The target was nitrogen regulatory protein P-II from Fusobacteriaceae, possibly just one domain of it. The site was made up mostly of loops and short stretches of helix, and the binder was a 126-residue nanobody.

Target sequence: MEEYKLLRIICDSSLEDELVGILAGEGIEEYTIFPSLKGSWEKTKKHLDNHVWPGTDSIIFTVLEKNRCEKIIEKFKMKKESMDYYITFKILVTSVDLYLK

Starting nanobody: QVQLVESGGGLVQAGGSLRLSCAVSGRTSGILRIGWFRQAPGKEREFVAGIIAGNGNTYVADSAKGRFTISRDNAKNSVYLQMDSLKPEDTALYYCAAPVLVRRPGTPRYVPENYWGQGTQVTVSS

Computed backbone of the complex, before any changes:
Amino acid sequence: MEEYKLLRIICDSSLEDELVGILAGEGIEEYTIFPSLKGSWEKTKKHLDNHVWPGTDSIIFTVLEKNRCEKIIEKFKMKKESMDYYITFKILVTSVDLYLK
Amino acid sequence: QVQLVESGGGLVQAGGSLRLSCAVSGRTSGILRIGWFRQAPGKEREFVAGIIAGNGNTYVADSAKGRFTISRDNAKNSVYLQMDSLKPEDTALYYCAAPVLVRRPGTPRYVPENYWGQGTQVTVSS
Repeated sequence: MEEYKLLRIICDSSLEDELVGILAGEGIEEYTIFPSLKGSWEKTKKHLDNHVWPGTDSIIFTVLEKNRCEKIIEKFKMKKESMDYYITFKILVTSVDLYLK
Repeated sequence: QVQLVESGGGLVQAGGSLRLSCAVSGRTSGILRIGWFRQAPGKEREFVAGIIAGNGNTYVADSAKGRFTISRDNAKNSVYLQMDSLKPEDTALYYCAAPVLVRRPGTPRYVPENYWGQGTQVTVSS
């Protein structure tokens, strides 16, 4: 029985293409991007006027088999750890009770 | 470090067009996006249009949709705002702006900091 996970990546829009590239590198070609969203996820000093720039967040949204999700999470952890700069990049995973494909 | 210089403002009749330019110089590698804001007398500064540095995707405020277009020329390190069908309500001081990744003393990582140009005046007469 397949166990599915819902993966949500909340990121600064400047990261969108690179994170999609990581998905593609793992053969993940089915996802939805919610671009140009308002968001408030960073506790950095007001880098400032974040409320001035509208729509700077993106959400990359997909549903993955559990083992694929675990593998892609490790890739995203590696990306996050390699960054020497602090912008929005959050990874959320939830279980999927029912997936009617 | 990053310098943003606007040009192309002026006086124009309602229904007319103007093209603003933002010349970008200095350290550009940490620019996350470049965009245009405007401020009319007695009003708050408001976003007009932006372009994402990495992928070139653009986004435009509702008040400017269908009338304003933002574009970029990487060879000239310039960002443009094409303003068509101008209205008296578009009269404002227009600013080029960019959040740039910087590392301040005492911080462990780079963070975005907004840089602003000095502005170029657009006046639309009825």

All the structures and binding outcomes here were computed, and none was measured. Numbering runs sequentially along each chain, without an antibody scheme.

In the starting model, CDR1 and CDR2 met the target around its Asp12 to Asp17, framework aromatics covered its Val52 to Pro54, and CDR3 ran along its Asp84 to Ile87. Each variant was built on and compared with the best design so far, which I call the reference.

The variant with G35F, I52H and N114Y looked like a far worse binder than the reference in the prediction. Binder Gly35 in CDR1 had grazed target Trp53, Ile52 in CDR2 had rested on target Ser13, and Asn114 in CDR3 had hydrogen-bonded to the target's Trp53 and Leu48 backbone. No reliable pose emerged. The new rings may have crowded the interface, but I couldn't single one out.

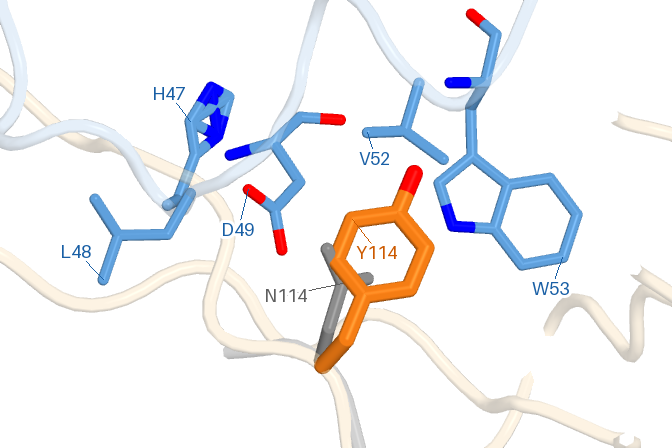
N114Y overlaid on the reference pose, with the old side chain gray, the new one orange, and target residues including Leu48 and Trp53 blue. Dashes in these pictures mark polar contacts in a single prediction; only those that persist from model to model count as bonds in the text.

Carrying N114K alone, the binder was predicted to be impaired in binding. It could not be placed with confidence, so the lysine's contacts were unknown. Asparagine's short amide can both donate and accept hydrogen bonds, and a long, charged lysine probably could not reproduce its links to target Leu48 and Trp53.

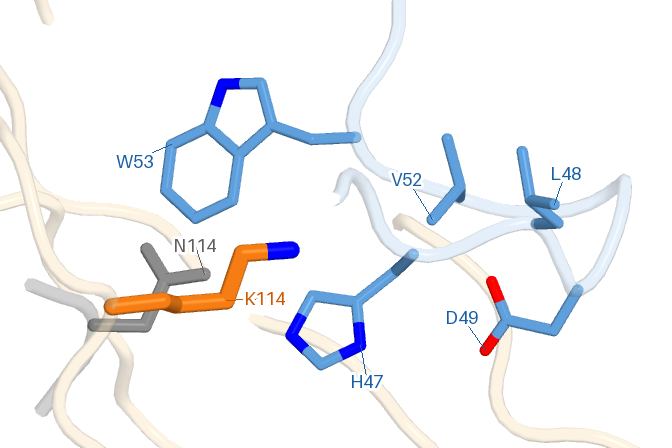
N114K beside target Leu48, Asp49 and Trp53.

R33S with P99N gave a worse predicted binder. In CDR1, Arg33 had formed a salt bridge with target Asp12 and lain against target Trp53 and Thr56, while Pro99 in CDR3 had touched the same tryptophan. The new pose was uncertain. Serine has neither arginine's charge nor its reach, although the proline edit could also have contributed.

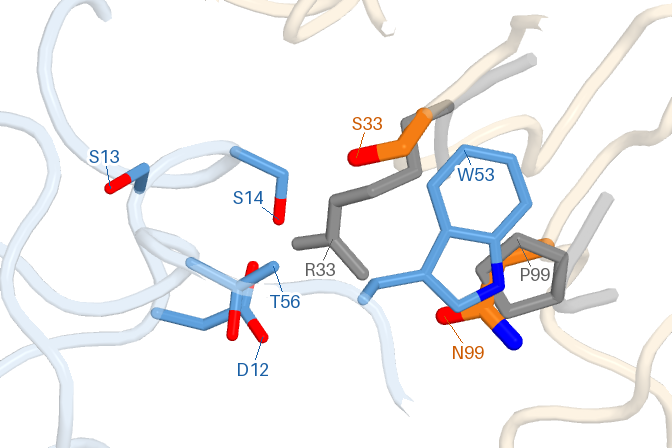
R33S and P99N with target Asp12, Trp53 and Thr56.

With Y110W made, the nanobody was expected to bind the target worse. Tyr110 in CDR3 had paired its backbone with those of target Asp84 and Tyr86 while leaning on target Asp84 and Tyr85. There was no dependable pose to inspect, but I suspect the larger indole fitted poorly enough to disturb that pairing.

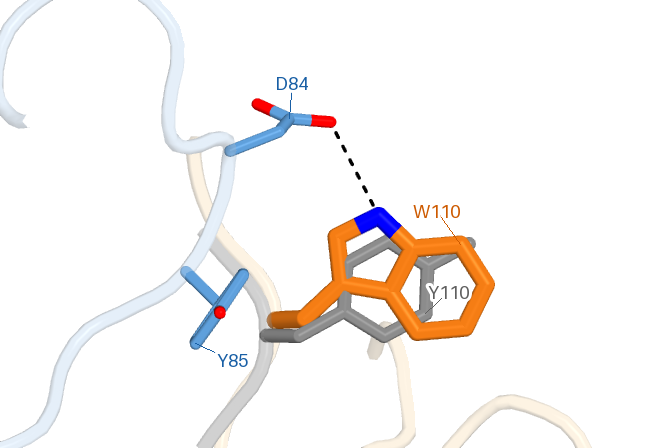
Y110W next to target Asp84 and Tyr85.

My reading of the prediction was that R33N, A97S and P99T together weakened binding. This again removed the binder's charged partner for target Asp12 and its proline against target Trp53, and Ala97 in CDR3, at the fringe of that ring, became polar. No clear pose resulted. Losing Arg33 was a recurring suspect, but it never changed without Pro99.

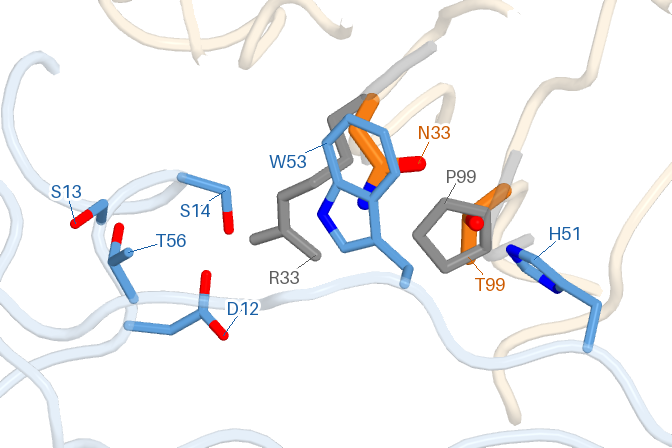
R33N and P99T near target Asp12, His51 and Trp53.

Binding-wise, the G35K and N114M variant was modelled as impaired, and its placement was unresolved. Methionine lacks the amide with which binder Asn114 had hydrogen-bonded to the target. Lysine, meanwhile, added bulk and charge where only a glycine had sat beside target Trp53. Either could have been costly.

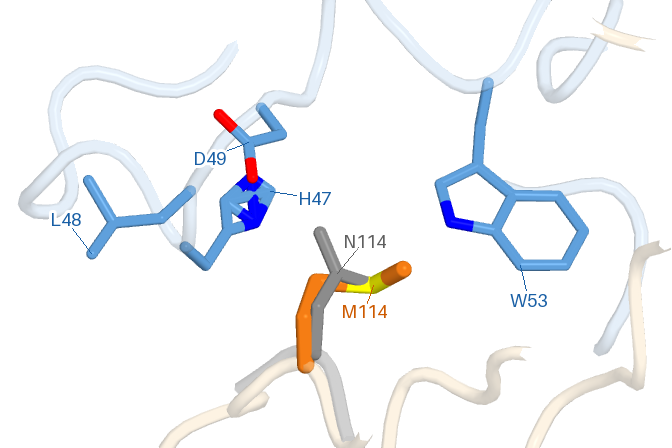
N114M overlaid on the reference pose, near target Leu48, Asp49 and Trp53.

The L101F and V111N variant looked like a worse binder than the reference when modelled. In CDR3, Leu101 had rested against target Tyr85, and Val111 had only brushed target Thr44 and Tyr86. Without a trustworthy pose, I couldn't tell whether the bigger ring or the new polar group was the trouble.

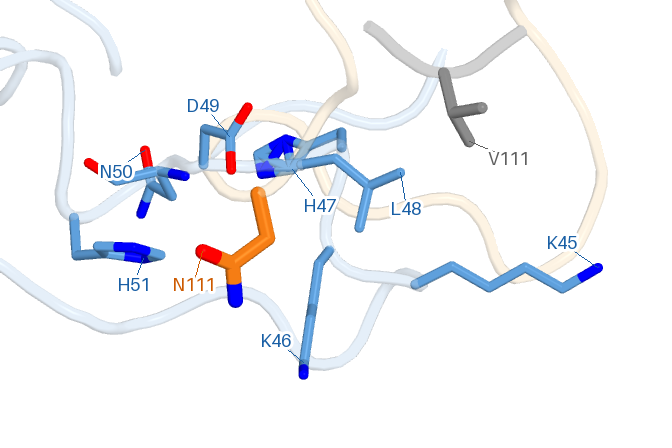
V111N overlaid on the reference pose, with the target stretch from Lys45 to His51.

Carrying Y110P and P112I, the binder fell behind the reference in predicted binding and had no settled pose. Proline lacks a backbone NH, so it would probably disrupt binder Tyr110's pairing with target Asp84 and Tyr86. Replacing binder Pro112, which had sat against target Ile87, may also have loosened CDR3. The starting design remained the reference.

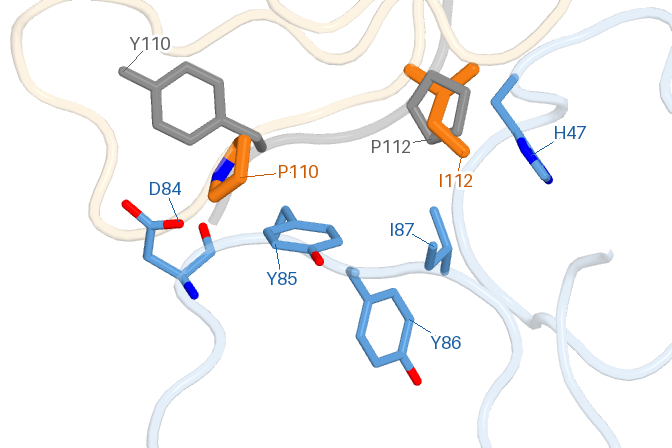
Y110P and P112I overlaid on the reference pose, along target Asp84 to Ile87.

P99E with R109K gave a better predicted binder, and both edits were carried forward. In CDR3, Glu99 kept the proline's contact with target Trp53 and added a salt bridge to target Lys45, while binder Ala97 settled onto that tryptophan. Binder Lys109 lay against target Asp84, Tyr85 and Tyr86 just as the arginine had. The new charge pair seemed the likelier cause, though it was not tested alone.

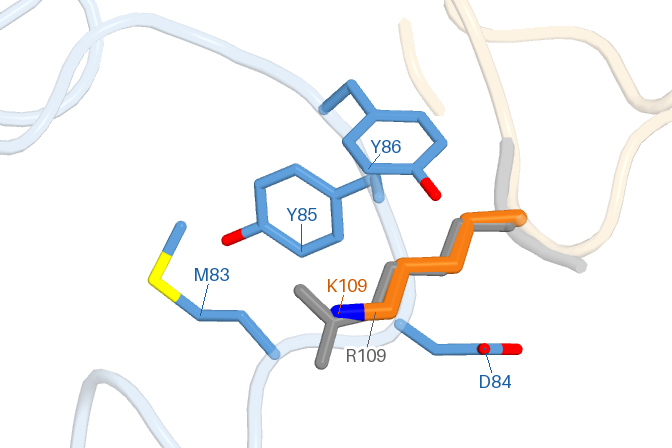
R109K alongside target Asp84, Tyr85 and Tyr86.

Once N55R and T107L were made, the nanobody was expected to bind better, and this became the reference. Asn55 in CDR2 had simply touched target Asp17. Arginine kept that contact, added a backbone hydrogen bond there, and formed salt bridges with target Glu16 and Asp17, a natural match for an acidic helix. Position 107 in CDR3 had no lasting target contact before or after, but an indirect effect remained possible.

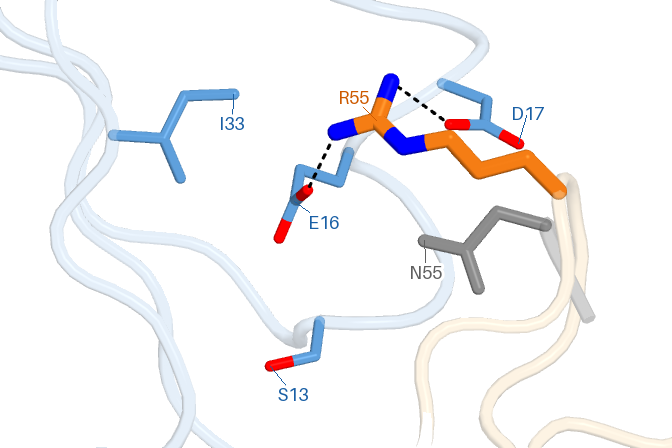
N55R with target Ser13, Glu16 and Asp17.

The prediction suggested that A53Y, P112I and N114L together weakened binding greatly. In CDR2, Tyr53 lost alanine's faint contact with target Ser14. Binder Ile112 touched target Lys45 and Ile87 but lacked the proline's backbone hydrogen bond to target Asn50, and binder Leu114 met target Trp53 without hydrogen-bonding to it. The pose shifted, and although new contacts appeared, binder Leu32, Arg33 and Phe47 came away from target Ser14, Thr56 and Trp53, respectively.

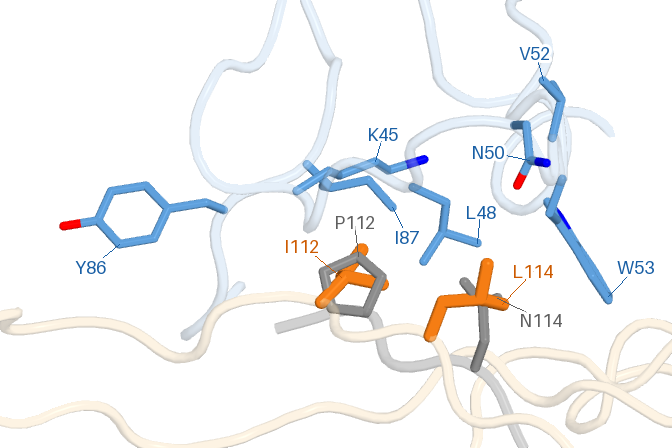
P112I and N114L among target Lys45, Asn50, Trp53 and Ile87.

Binding-wise, the L101T variant was computed to be improved, so the edit was kept. Threonine held leucine's contact with target Tyr85. Elsewhere, binder Leu32 reached target Ile87, while binder Arg103 lost a salt bridge to target Asp84. A smaller side chain may have let CDR1 settle closer, though the contacts alone did not show why the trade paid off.

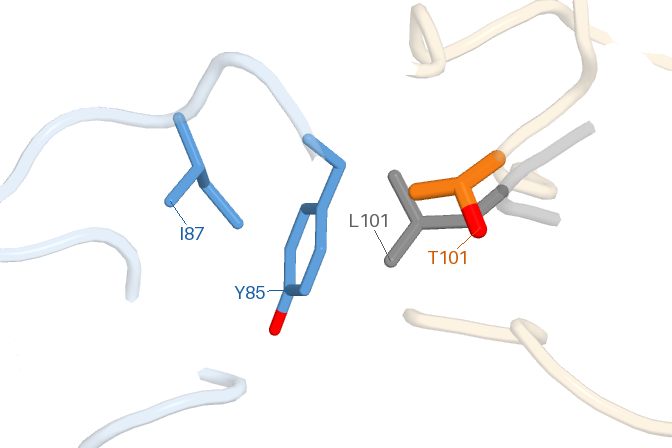
L101T beside target Tyr85 and Ile87.

The I52S variant looked neither better nor worse than the reference in predicted binding, and it was not adopted. Serine in CDR2 still touched target Ser13 but no longer reached target Ser14. Binder Asn57, Thr58 and Tyr59 picked up contacts, while binder Arg33 lost a hydrogen bond to target Ser13 and binder Trp116 left target Val52. Gains and losses may have cancelled.

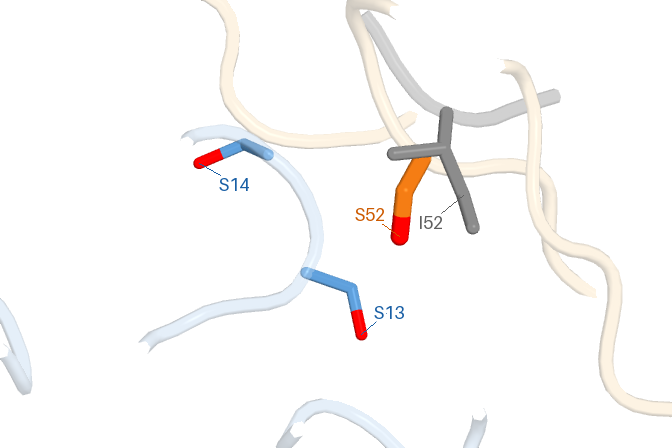
I52S next to target Ser13 and Ser14.

Carrying R55N, T101R and K109R, the binder was predicted to be impaired relative to the reference. Returning to binder Asn55 gave up the salt bridge and backbone hydrogen bond with target Asp17. Binder Arg101 still met target Tyr85, and binder Arg109 still covered target Asp84 to Tyr86. The lost charge pair was the visible difference, but renewed bulk at position 101 could have mattered too.

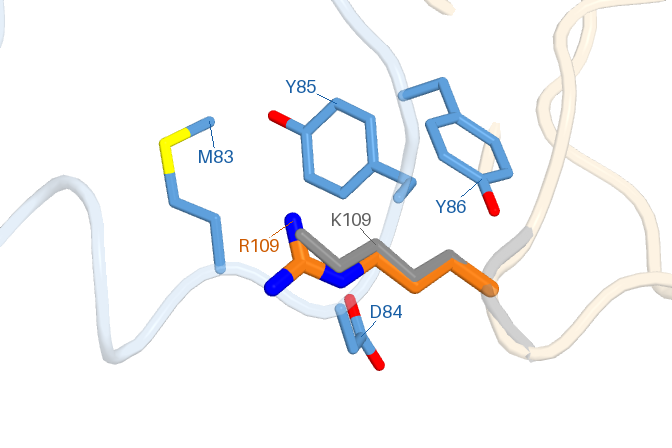
K109R with target Met83 through Tyr86.

I34T, I52V and A53G together gave a better predicted binder, and all were retained. Thr34 in CDR1 stayed marginal to target Trp53. In CDR2, Val52 kept isoleucine's contacts with target Ser13 and Ser14, and Gly53 skimmed the latter as alanine had. Binder Leu32 gained target Tyr85, yet binder Arg55 lost its salt bridge and hydrogen bond to target Asp17, and binder Tyr59 left target Pro54. These contacts did not explain the gain.

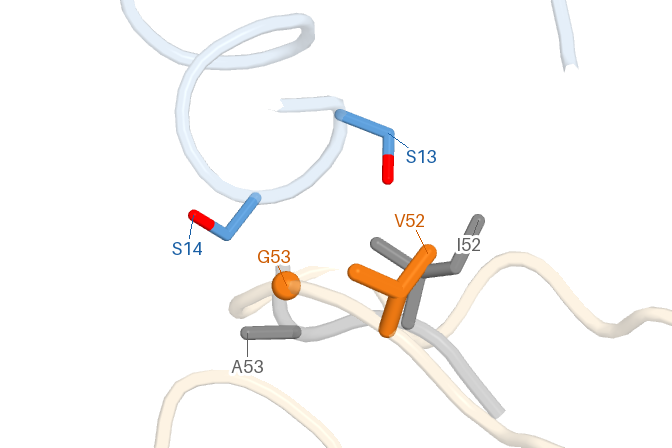
I52V and A53G beside target Ser13 and Ser14.

With G35T and P108I made, the nanobody was expected to bind far worse, and the reference stood. Binder Thr35 pressed on target Trp53, which glycine had hardly reached, while Ile108 in CDR3 lost most of proline's contact with target Tyr86. Despite gains elsewhere, binder Leu32 left target Ser14 and Ile87, and binder Arg33 left target Thr56. Added bulk may have displaced CDR1, or CDR3 may have needed the proline's rigidity.

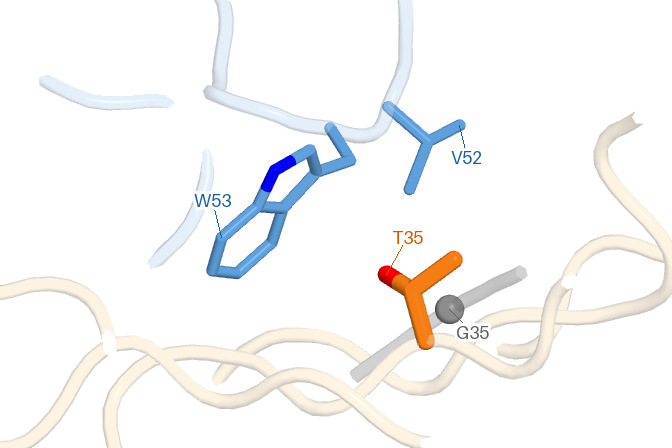
G35T near target Val52 and Trp53.

The best design overall carried I34T, I52V, A53G, N55R, P99E, L101T, T107L and R109K. It was predicted to bind far better than the start, with a confidently modelled interface.

Final nanobody: QVQLVESGGGLVQAGGSLRLSCAVSGRTSGILRTGWFRQAPGKEREFVAGIVGGRGNTYVADSAKGRFTISRDNAKNSVYLQMDSLKPEDTALYYCAAEVTVRRPGLPKYVPENYWGQGTQVTVSS

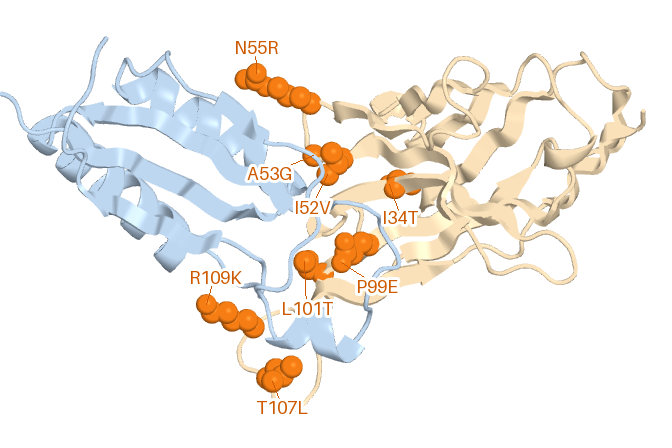
The whole final complex, with the target pale blue, the binder pale orange, and side chains that differ from the start as orange spheres.

The predictions favored a binder that surrounded target Trp53 without crowding it. Binder Phe37 and Phe47 supplied aromatic packing, helped by Ala97, with Trp116 on target Val52. Around that ring, the preferred designs paired binder Arg33 with target Asp12 and binder Glu99 with target Lys45, although each also sat near a like charge. They kept a short amide at binder Asn114, which ended up hydrogen-bonded to target Asp49 and Trp53.

Along the target's Asp84 to Ile87 loop, they favored binder Tyr110 with its backbone pairing, a compact threonine at 101, and nonpolar packing from Leu32, Leu107, Pro108 and Val111. By the target's Ser13 to Asp17 helix, small side chains were acceptable at binder positions 52 and 53. Arginine at 55 belonged to the better designs, though its salt bridges did not last.

The clearest things to avoid were lysine at binder position 114 and tryptophan at 110, each of which lowered predicted binding alone. Every variant that replaced binder Arg33, Gly35, Pro108 or Pro112 also fared worse, as did the other replacements of Asn114, but those edits always came in combinations, so their individual costs remained unknown.